The target is a bromodomain-containing protein from flowering plants (Mesangiospermae): MDVPVLDVLNVPTVSGYNNVEEVEGYQHLVDELSLKIEELEQKMIEVEQFNSSTSKKHLKASKGSSNSKDKDKEKHIPSLNKQQQEASKREAAAAKRMHDLMRQFGTILSQITRHKWAWPFMQPVDVEGLGLHDYYEVIDKPMDFNTIKNQMEANDGTRYKNVRQICGDVRLIFKNAMKYNEERSNVHVMAKTLLKKFEEKWLQFLPKVIEEEKRREEEEAEAQMNIQLVYEAAHNKMARDINNELHELDLHLEELREMVVQKCRFDLYFKLCIF

The starting design is a 73-residue minibinder: MEEFEEISSSEAYELGYKLLRENPADDVNFDDDDDDFDDDDDFTLAFEIEADDYYYYFYYTEDGFKALRRKLS

The predicted pose of the binder on its target:
């Protein structure tokens, strides 16, 4: 042993025998931190790519405020719970408005079906009982008012989504009858007359349908914009948090490297001073 | 005394449809100006028609679509 044993025993944390294990331990920690830094840098690239693609639509010049108090200004964006609660209230209100439109359309249906000439159209055409052997060759989709009423009240996923779908099926009732029956026949004339009466009532109702469709488009656009703002705020916070963690890891890594350099310098100085 | 035969509700729709299909539209009065439905009536006459040796009446009640006929003298 060229090194005095007393120095090794009196300073048990640093010896020539322990220096290899201690340097290897530091190198292992440096490798571990370097891998974590690489992981965080990859996450930052992903966050920056998300922010770039979302900000192409709207230029926000808040990039230079990474050290700013922008966190406080983000309080204008409603909390996630409040947005979910307001979205639920809007959807409940829209469902009530849709139910009211369906009820008003139901009034139109009642007026048409109470007409003295509506009876041939109230139930599916009895093809077999009436001997209409070519009916299904001419008519692709049979329709009647009872089928419509059943579908308006259905609970099995076949319920109409809007009044325009119902309007289309009402027209189909009369157009089927006009297609299958010759123009001067009784059933054709009855269907043509009822279709005319229905279209007149539909035209008076249509402005309410258009107004609600426009309101829904505006509500969906606003909801989508609010979701986008929440996403952007969350990603901006994530980018700030990642930058802060990267900075702390870089400082820790530099500190470890300085400790290794200082340790090697002591070993050399100690060896030189003993000789 | 004229005697009316009641046609069952299950037969009235089929017979009414068949009679309308087999007879020309010119024989049926289609007054289409009555948008005003009168809810006070116990029944609503849908149509009437003379066919073969019978006169037919087709109408609505609370119990559904029905028909009567009488033999022509």
């Amino acid at each position: 042993m060229d090194v005095p044993v007393l120095d090794v025993l009196n300073v048990p944390t640093v010896s020539g025998y322990n220096n290899v294990e201690e340097v290897e331990g530091y190198q292992h920690l440096v490798d571990e931190l370097s891998l974590k830094i690489e992981e965080l840098e990859q996450k930052m690239i992903e966050v920056e790519q998300f922010n770039s693609s979302t900000s192409k639509k709207h230029l926000k010049a808040s990039k230079g405020s990474s050290n700013s108090k922008d966190k406080d200004k983000e309080k204008h964006i409603p909390s996630l719970n409040k947005q979910q609660q307001e979205a639920s209230k809007r959807e409940a209100a829209a469902a009530k408005r849709m139910h009211d439109l369906m009820r008003q359309f139901g009034t139109i249906l009642s007026q048409i079906t109470r007409h003295k000439w509506a009876w041939p159209f109230m139930q599916p055409v009895d093809v077999e009982g009436l001997g209409l052997h070519d009916y299904y060759e001419v008519i692709d989709k049979p329709m009647d008012f009872n089928t419509i009423k059943n579908q308006m009240e259905a609970n099995d996923g076949t319920r109409y989504k809007n009044v325009r779908q119902i309007c289309g099926d009402v027209r189909l009732i009369f157009k089927n009858a006009m297609k299958y029956n010759e123009e001067r026949s009784n059933v054709h004339v009855m269907a043509k007359t009822l279709l005319k009466k229905f279209e007149e009532k539909w035209l008076q109702f249509l402005p309410k349908v258009i107004e609600e469709e426009k309101r829904r488009e505006e509500e969906e656009a606003e909801a989508q914009m609010n979701i986008q703002l929440v996403y952007e705020a969350a990603h901006n916070k994530m980018a700030r948090d990642i930058n802060n963690e990267l900075h702390e890891l870089d400082l820790h890594l530099e500190e470890l490297r300085e400790m290794v350099v200082q340790k090697c310098r002591f070993d050399l100085y100690f060896k030189l001073c003993i000789f | 005394m004229e005697e009316f035969e009641e046609i069952s509700s299950s037969e009235a729709y089929e017979l009414g449809y068949k009679l309308l299909r087999e007879n020309p539209a010119d024989d049926v009065n289609f007054d289409d100006d009555d948008d005003d439905f009168d809810d006070d009536d116990d029944f609503t006459l849908a149509f009437e028609i003379e066919a073969d040796d019978y006169y037919y009446y087709f109408y609505y009640t609370e119990d559904g679509f029905k028909a009567l006929r009488r033999k022509l003298s």

The site spans the target's residues from Thr113 to Leu132 and from Tyr180 to Lys197, mixing helix with loop and hydrophobic side chains with polar and charged ones. All structures and outcomes here are computed by a predictive model, and none is measured. Each candidate is made from the current lead, the best design so far, and compared with it.

## Candidate 1: D33E

D33E lengthens an acidic loop residue of the starting design, which the model cannot place reliably on the target. No effect on affinity is expected. The variant is equally hard to place, and the starting design remains the current lead.

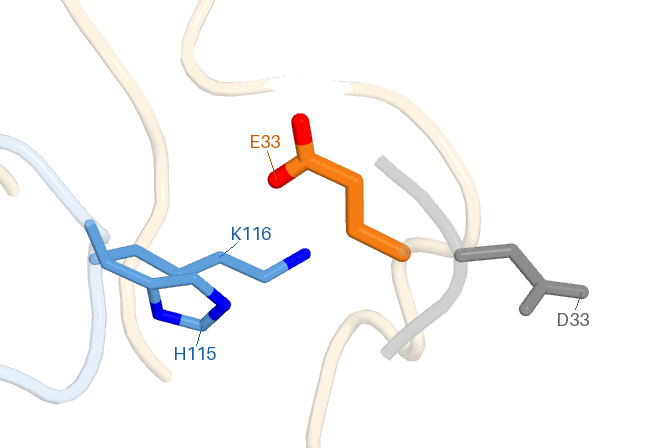
D33E beside the target's His115 and Lys116, with the old side chain in gray, the new one in orange and target residues in blue. Only one of the repeated predictions is pictured each time, with dashes for its possible hydrogen bonds; the discussion ignores those that don't recur across predictions.

## Candidate 2: A25I

A25I enlarges a loop alanine, whose contacts are likewise undefined. The mutation is predicted to stabilize the complex and is carried forward. The binder now adopts a definite position, with Ile25 against the target's Asn186 and Val189. The branched hydrocarbon probably supplies an anchor that a methyl group cannot.

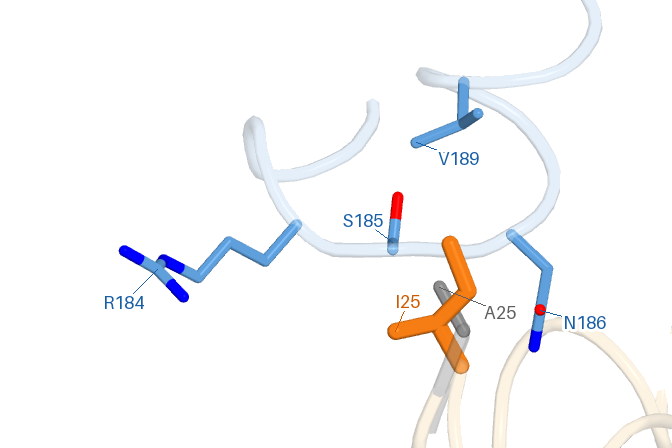
A25I with the target's Arg184, Ser185, Asn186 and Val189.

## Candidate 3: I25D

I25D puts a carboxylate in place of the isoleucine resting on the target's Asn186 and Val189. The modelled interaction loses much of its strength, and Ile25 stays. No reliable binding arrangement survives, plausibly because aspartate offers little nonpolar surface and is costly to strip of water.

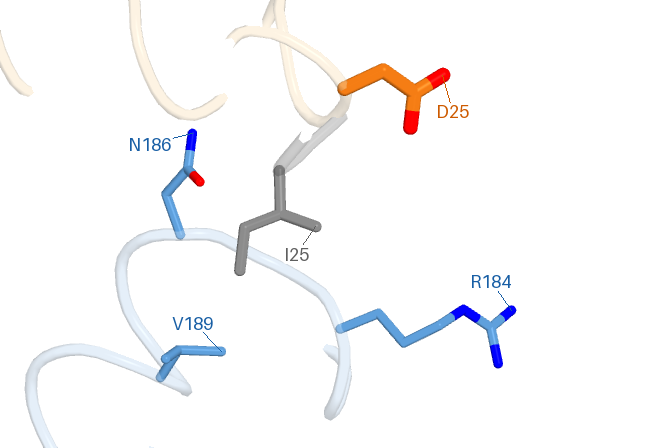
I25D with the target's Arg184, Asn186 and Val189.

## Candidate 4: E62K

E62K reverses the charge of a loop residue that has no lasting contact with the target. The binder is predicted to bind as before, so the current lead stands. Lys62 also finds no partner, which probably explains the indifference to charge.

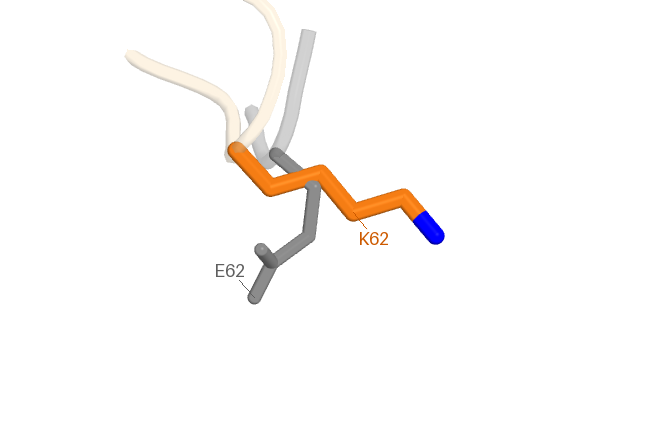
E62K, with no target residue near enough to draw.

## Candidate 5: D31A

D31A trims a loop aspartate that forms a salt bridge and, through its backbone, a hydrogen bond with the target's Lys116. The prediction is that it makes no difference to binding, and it is not kept. Ala31 rests against Lys116, while the binder's Asp33 gains a hydrogen bond to the target's His115 and a salt bridge to Lys197. These may offset the losses, which include contacts from the binder's Phe37 and Tyr60.

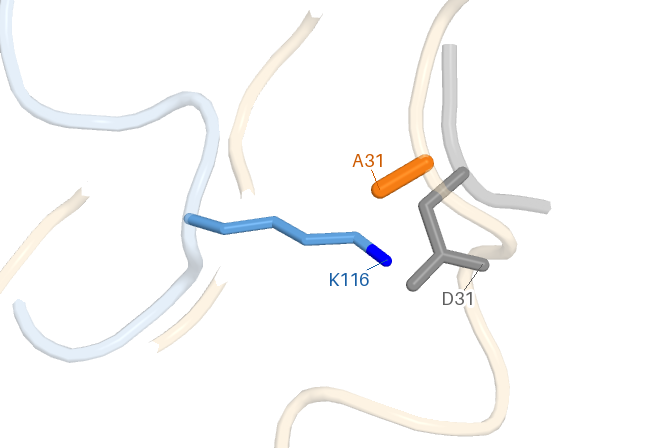
D31A with the target's Lys116.

## Candidate 6: R21K/A46S

R21K/A46S changes a first-helix arginine lying against the target's Leu132 and a first-strand alanine that grazes Lys116, Trp117 and Trp119. The predicted effect on affinity is strongly detrimental, and the pair is dropped. The binder no longer docks consistently. Lysine may replace arginine's flat guanidinium poorly, or serine's hydroxyl may be unwelcome near the tryptophans, but the two effects cannot be separated.

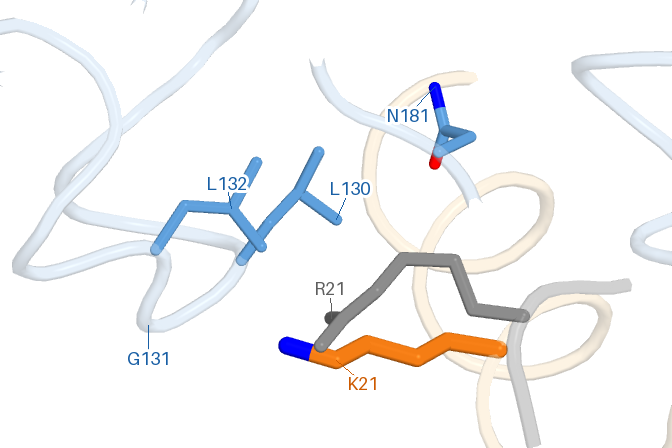
R21K with the target's Leu130, Gly131, Leu132 and Asn181.

## Candidate 7: D31A/D35E

D31A/D35E again removes the salt bridge to the target's Lys116 and also lengthens a loop aspartate with no stable partner. The modelled complex is about as stable as before, and neither mutation is retained. Ala31 touches Lys116, Glu35 stays unengaged, and the binder's Phe37 leaves the target's His115. Once more the salt bridge appears dispensable.

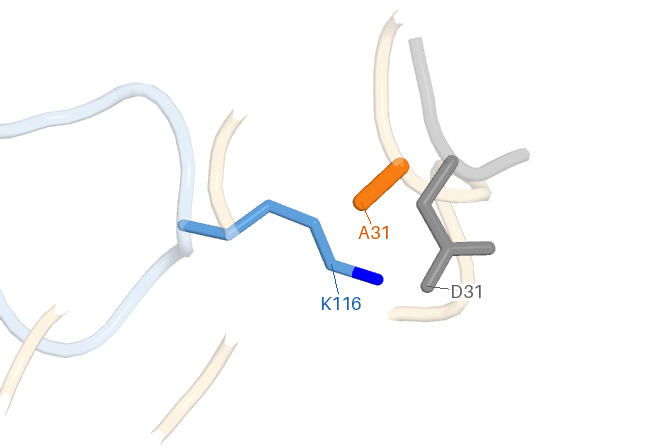
D31A with the target's Lys116.

## Candidate 8: Y13W/D36I/Y60R

Y13W/D36I/Y60R replaces a first-helix tyrosine lying on the target's Trp119 and Pro120, an unengaged loop aspartate, and a second-strand tyrosine that touches Lys116 and Trp119 and hydrogen-bonds to the latter's backbone. The predicted interaction gains strength, and this variant becomes the current lead.

Trp13 keeps the old contacts, reaches the target's Gln123 and hydrogen-bonds with Trp119. Arg60 lies against Trp119 and Met122 and hydrogen-bonds to the backbone of Thr113, while Ile36 finds no partner. The broad indole and the long arginine both plausibly suit this surface by combining packing with hydrogen bond donors, though no single mutation can be credited.

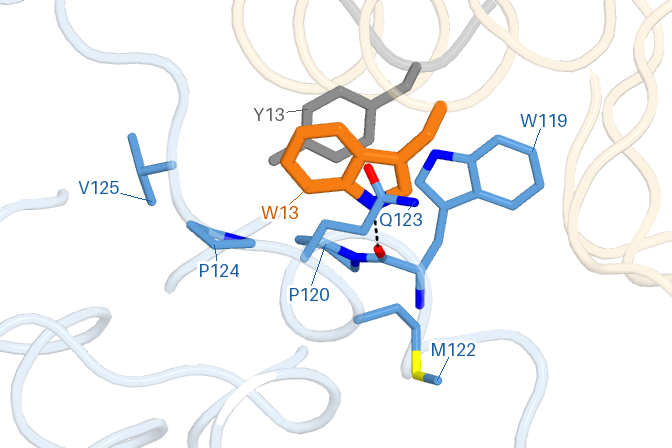
Y13W with the target's Trp119, Pro120 and Met122 through Val125.

## Candidate 9: I25P

I25P puts proline in place of the loop isoleucine, which now touches the target's Asn186. The binder is predicted to bind less readily, so isoleucine is retained. Pro25 sits against the target's Arg184 and Ser185 instead, and despite some new contacts along the first helix, the binder's Trp13 loses Gln123 and its backbone hydrogen bond to Trp119. The short, rigid ring probably shifts how the binder sits.

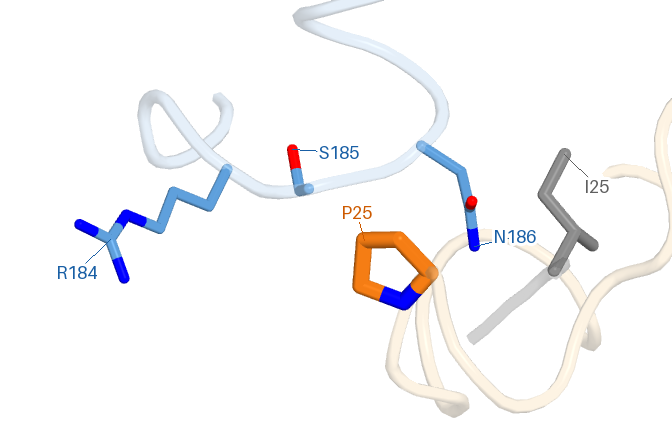
I25P with the target's Arg184, Ser185 and Asn186, the old binder superimposed on the new arrangement.

## Candidate 10: P24D

P24D replaces a loop proline that only brushes the target's Asn186. It is predicted to impair binding severely and is discarded. The model no longer places the binder reliably. So faint a contact does not explain the loss; proline may shape the loop that presents Ile25, or the added charge may be poorly tolerated.

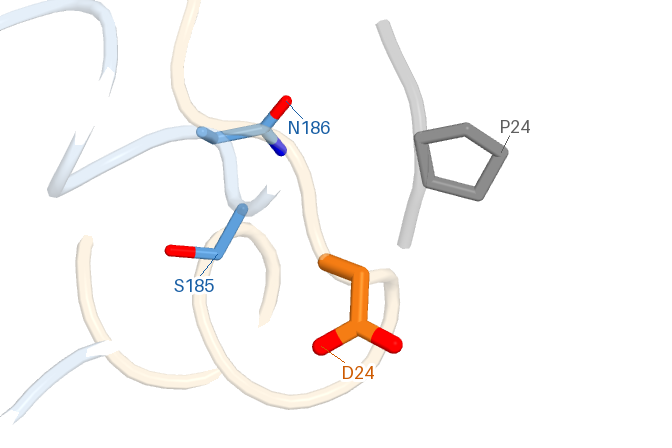
P24D with the target's Ser185 and Asn186, the variant superimposed on the earlier design's arrangement.

## Candidate 11: E14L/D31A

E14L/D31A removes a first-helix glutamate that touches the target's Leu130 and the like-charged Asp126, along with Asp31, now without a regular partner. The expected effect on affinity is beneficial, and both mutations enter the current lead.

Leu14 covers the target's Asp126, Gly129 and Leu130, and Ala31 meets Lys116. Replacing charge repulsion with hydrophobic contact is an attractive explanation. D31A was neutral earlier, but on a different lead, so the leucine's share remains uncertain.

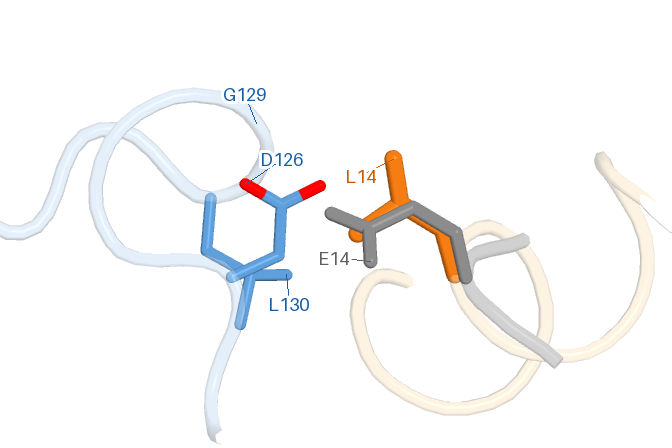
E14L with the target's Asp126, Gly129 and Leu130.

## Candidate 12: D33R

D33R reverses the charge of a loop residue that skirts the target's His115, Lys116, Trp117 and Lys197. The predicted stability of the complex is essentially unchanged, and Asp33 stays. Arg33 merely grazes Lys116, while the binder's Leu20 and Ile25 change partners. The position is probably too loosely engaged for its charge to matter much.

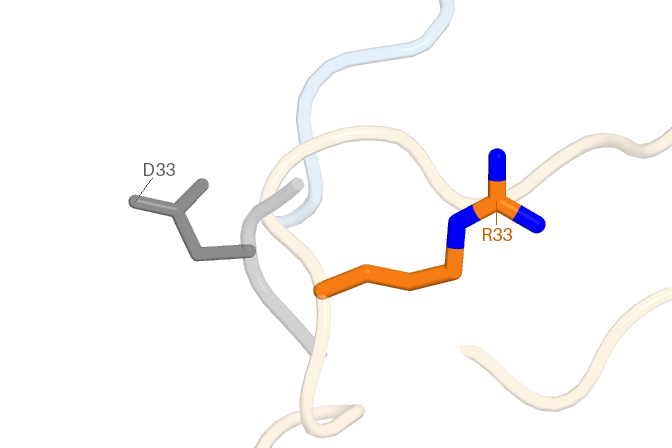
D33R, with the old binder superimposed on the new arrangement and no target residue near enough to draw.

## Candidate 13: L14E/L20Y/F65Y

L14E/L20Y/F65Y alters the leucine on the target's Asp126, Gly129 and Leu130, another first-helix leucine on Asn186 and Met190, and a third-strand phenylalanine on Trp119, Met122 and Gln123. The modelled interaction is far weaker than the current lead's, and none is kept.

No dependable complex emerges. Earlier designs docked with Glu14, so its return is unlikely to be the whole cause. Either tyrosine could crowd the interface or bury an unsatisfied hydroxyl.

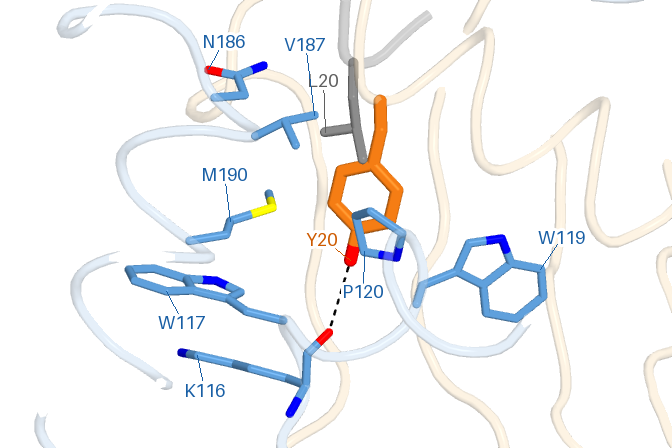
L20Y with target residues including Trp117, Trp119, Pro120, Asn186 and Met190.

## Candidate 14: F30Q

F30Q makes a polar residue of the loop phenylalanine that lies on the target's Trp117, Asn186 and Met190. The binder is expected to bind about as readily, and Phe30 is retained. Gln30 hardly reaches those residues, but among other shifts the binder's Tyr17 and Leu20 settle onto the target's Trp119, perhaps compensating.

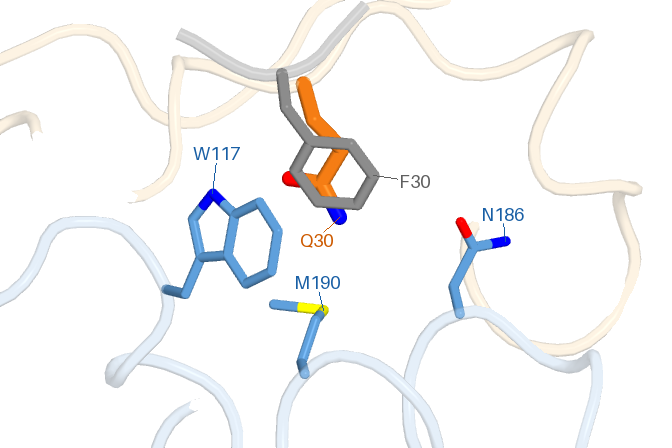
F30Q with the target's Trp117, Asn186 and Met190.

## Candidate 15: F65N

F65N puts a small amide in place of the ring that touches the target's Trp119, Met122 and Gln123. By the prediction it impairs binding, and it is set aside. Asn65 reaches only Trp119, and the binder's Trp13 loses its backbone hydrogen bond to that residue. A polar group probably suits this greasy surface poorly.

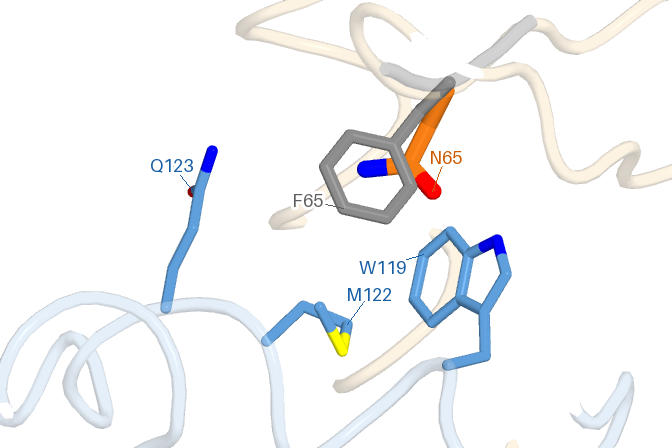
F65N with the target's Trp119, Met122 and Gln123.

## Candidate 16: G16M/Y59L

G16M/Y59L changes a first-helix glycine and a second-strand tyrosine, both at the fringe of the target's Trp119. The computed effect on affinity is detrimental, so the current lead is unchanged.

Met16 presses on the target's Trp119 and Pro120, and Leu59 makes no lasting contact. The binder's Phe47 and Arg60 lose Trp119, and Trp13 loses its backbone hydrogen bond. Methionine may wedge these neighbors away, although Y59L could also be responsible.

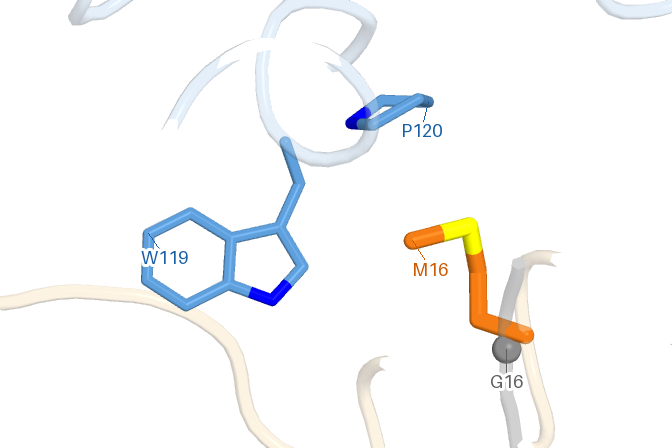
G16M with the target's Trp119 and Pro120.

## Candidate 17: F65V

F65V substitutes a small, branched hydrocarbon for the phenylalanine on the target's Trp119, Met122 and Gln123. It is predicted to stabilize the complex and is adopted.

Val65 touches only Trp119, while the binder's Trp13 spreads onto the target's Pro120, Asp126 and Leu130. Trp13 loses its backbone hydrogen bond, as with Asn65, so that loss cannot explain their opposite outcomes. Valine probably leaves room for the helix to settle while remaining nonpolar and, unlike asparagine, favoring a strand.

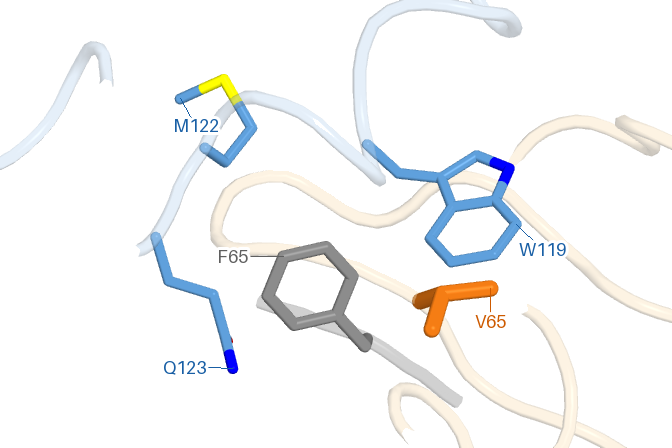
F65V with the target's Trp119, Met122 and Gln123.

## What the target asks of a binder

The best design carries Y13W/E14L/A25I/D31A/D36I/Y60R/F65V and is predicted to bind far better than the start, with a confidently modelled interface: MEEFEEISSSEAWLLGYKLLRENPIDDVNFADDDDIFDDDDDFTLAFEIEADDYYYYFYRTEDGVKALRRKLS

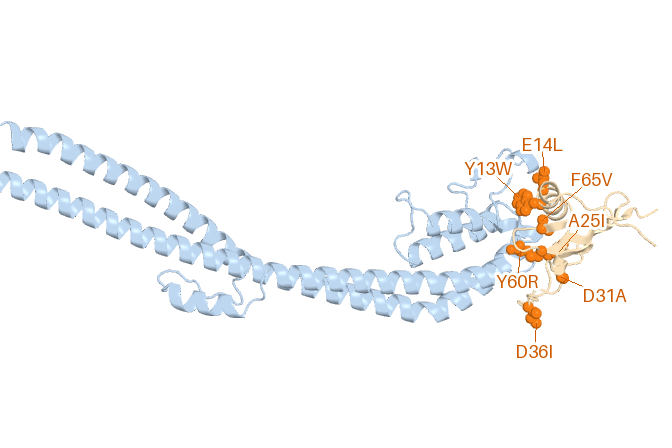
The final complex, with the target in pale blue, the binder in pale orange and side chains that differ from the start as orange spheres.

The predictions favor a largely hydrophobic interface around the target's Trp119, which meets the binder's Trp13, Leu20, Phe47, Arg60 and Val65. The favored combination has a broad aromatic at binder position 13, a small nonpolar residue at 65 and a long hydrogen bond donor at 60, which reaches the backbone of the target's Thr113 and His115.

On either side, the predictions favor leucine at binder position 14, facing the target's Asp126 and Leu130, and isoleucine at 25, facing Asn186 and Val189. The binder's acidic loop forms salt bridges with the target's Arg114, Lys116 and Lys197, yet the mutations tried at binder positions 31, 33 and 35 suggest that individual charges there matter little.

The predictions disfavor aspartate at binder positions 24 and 25, proline at 25 and asparagine at 65. With less certainty, since these were tried only in combination, they also argue against added bulk at 16 or 20, tyrosine at 65, and disturbing the binder's Arg21, Ala46 or Tyr59.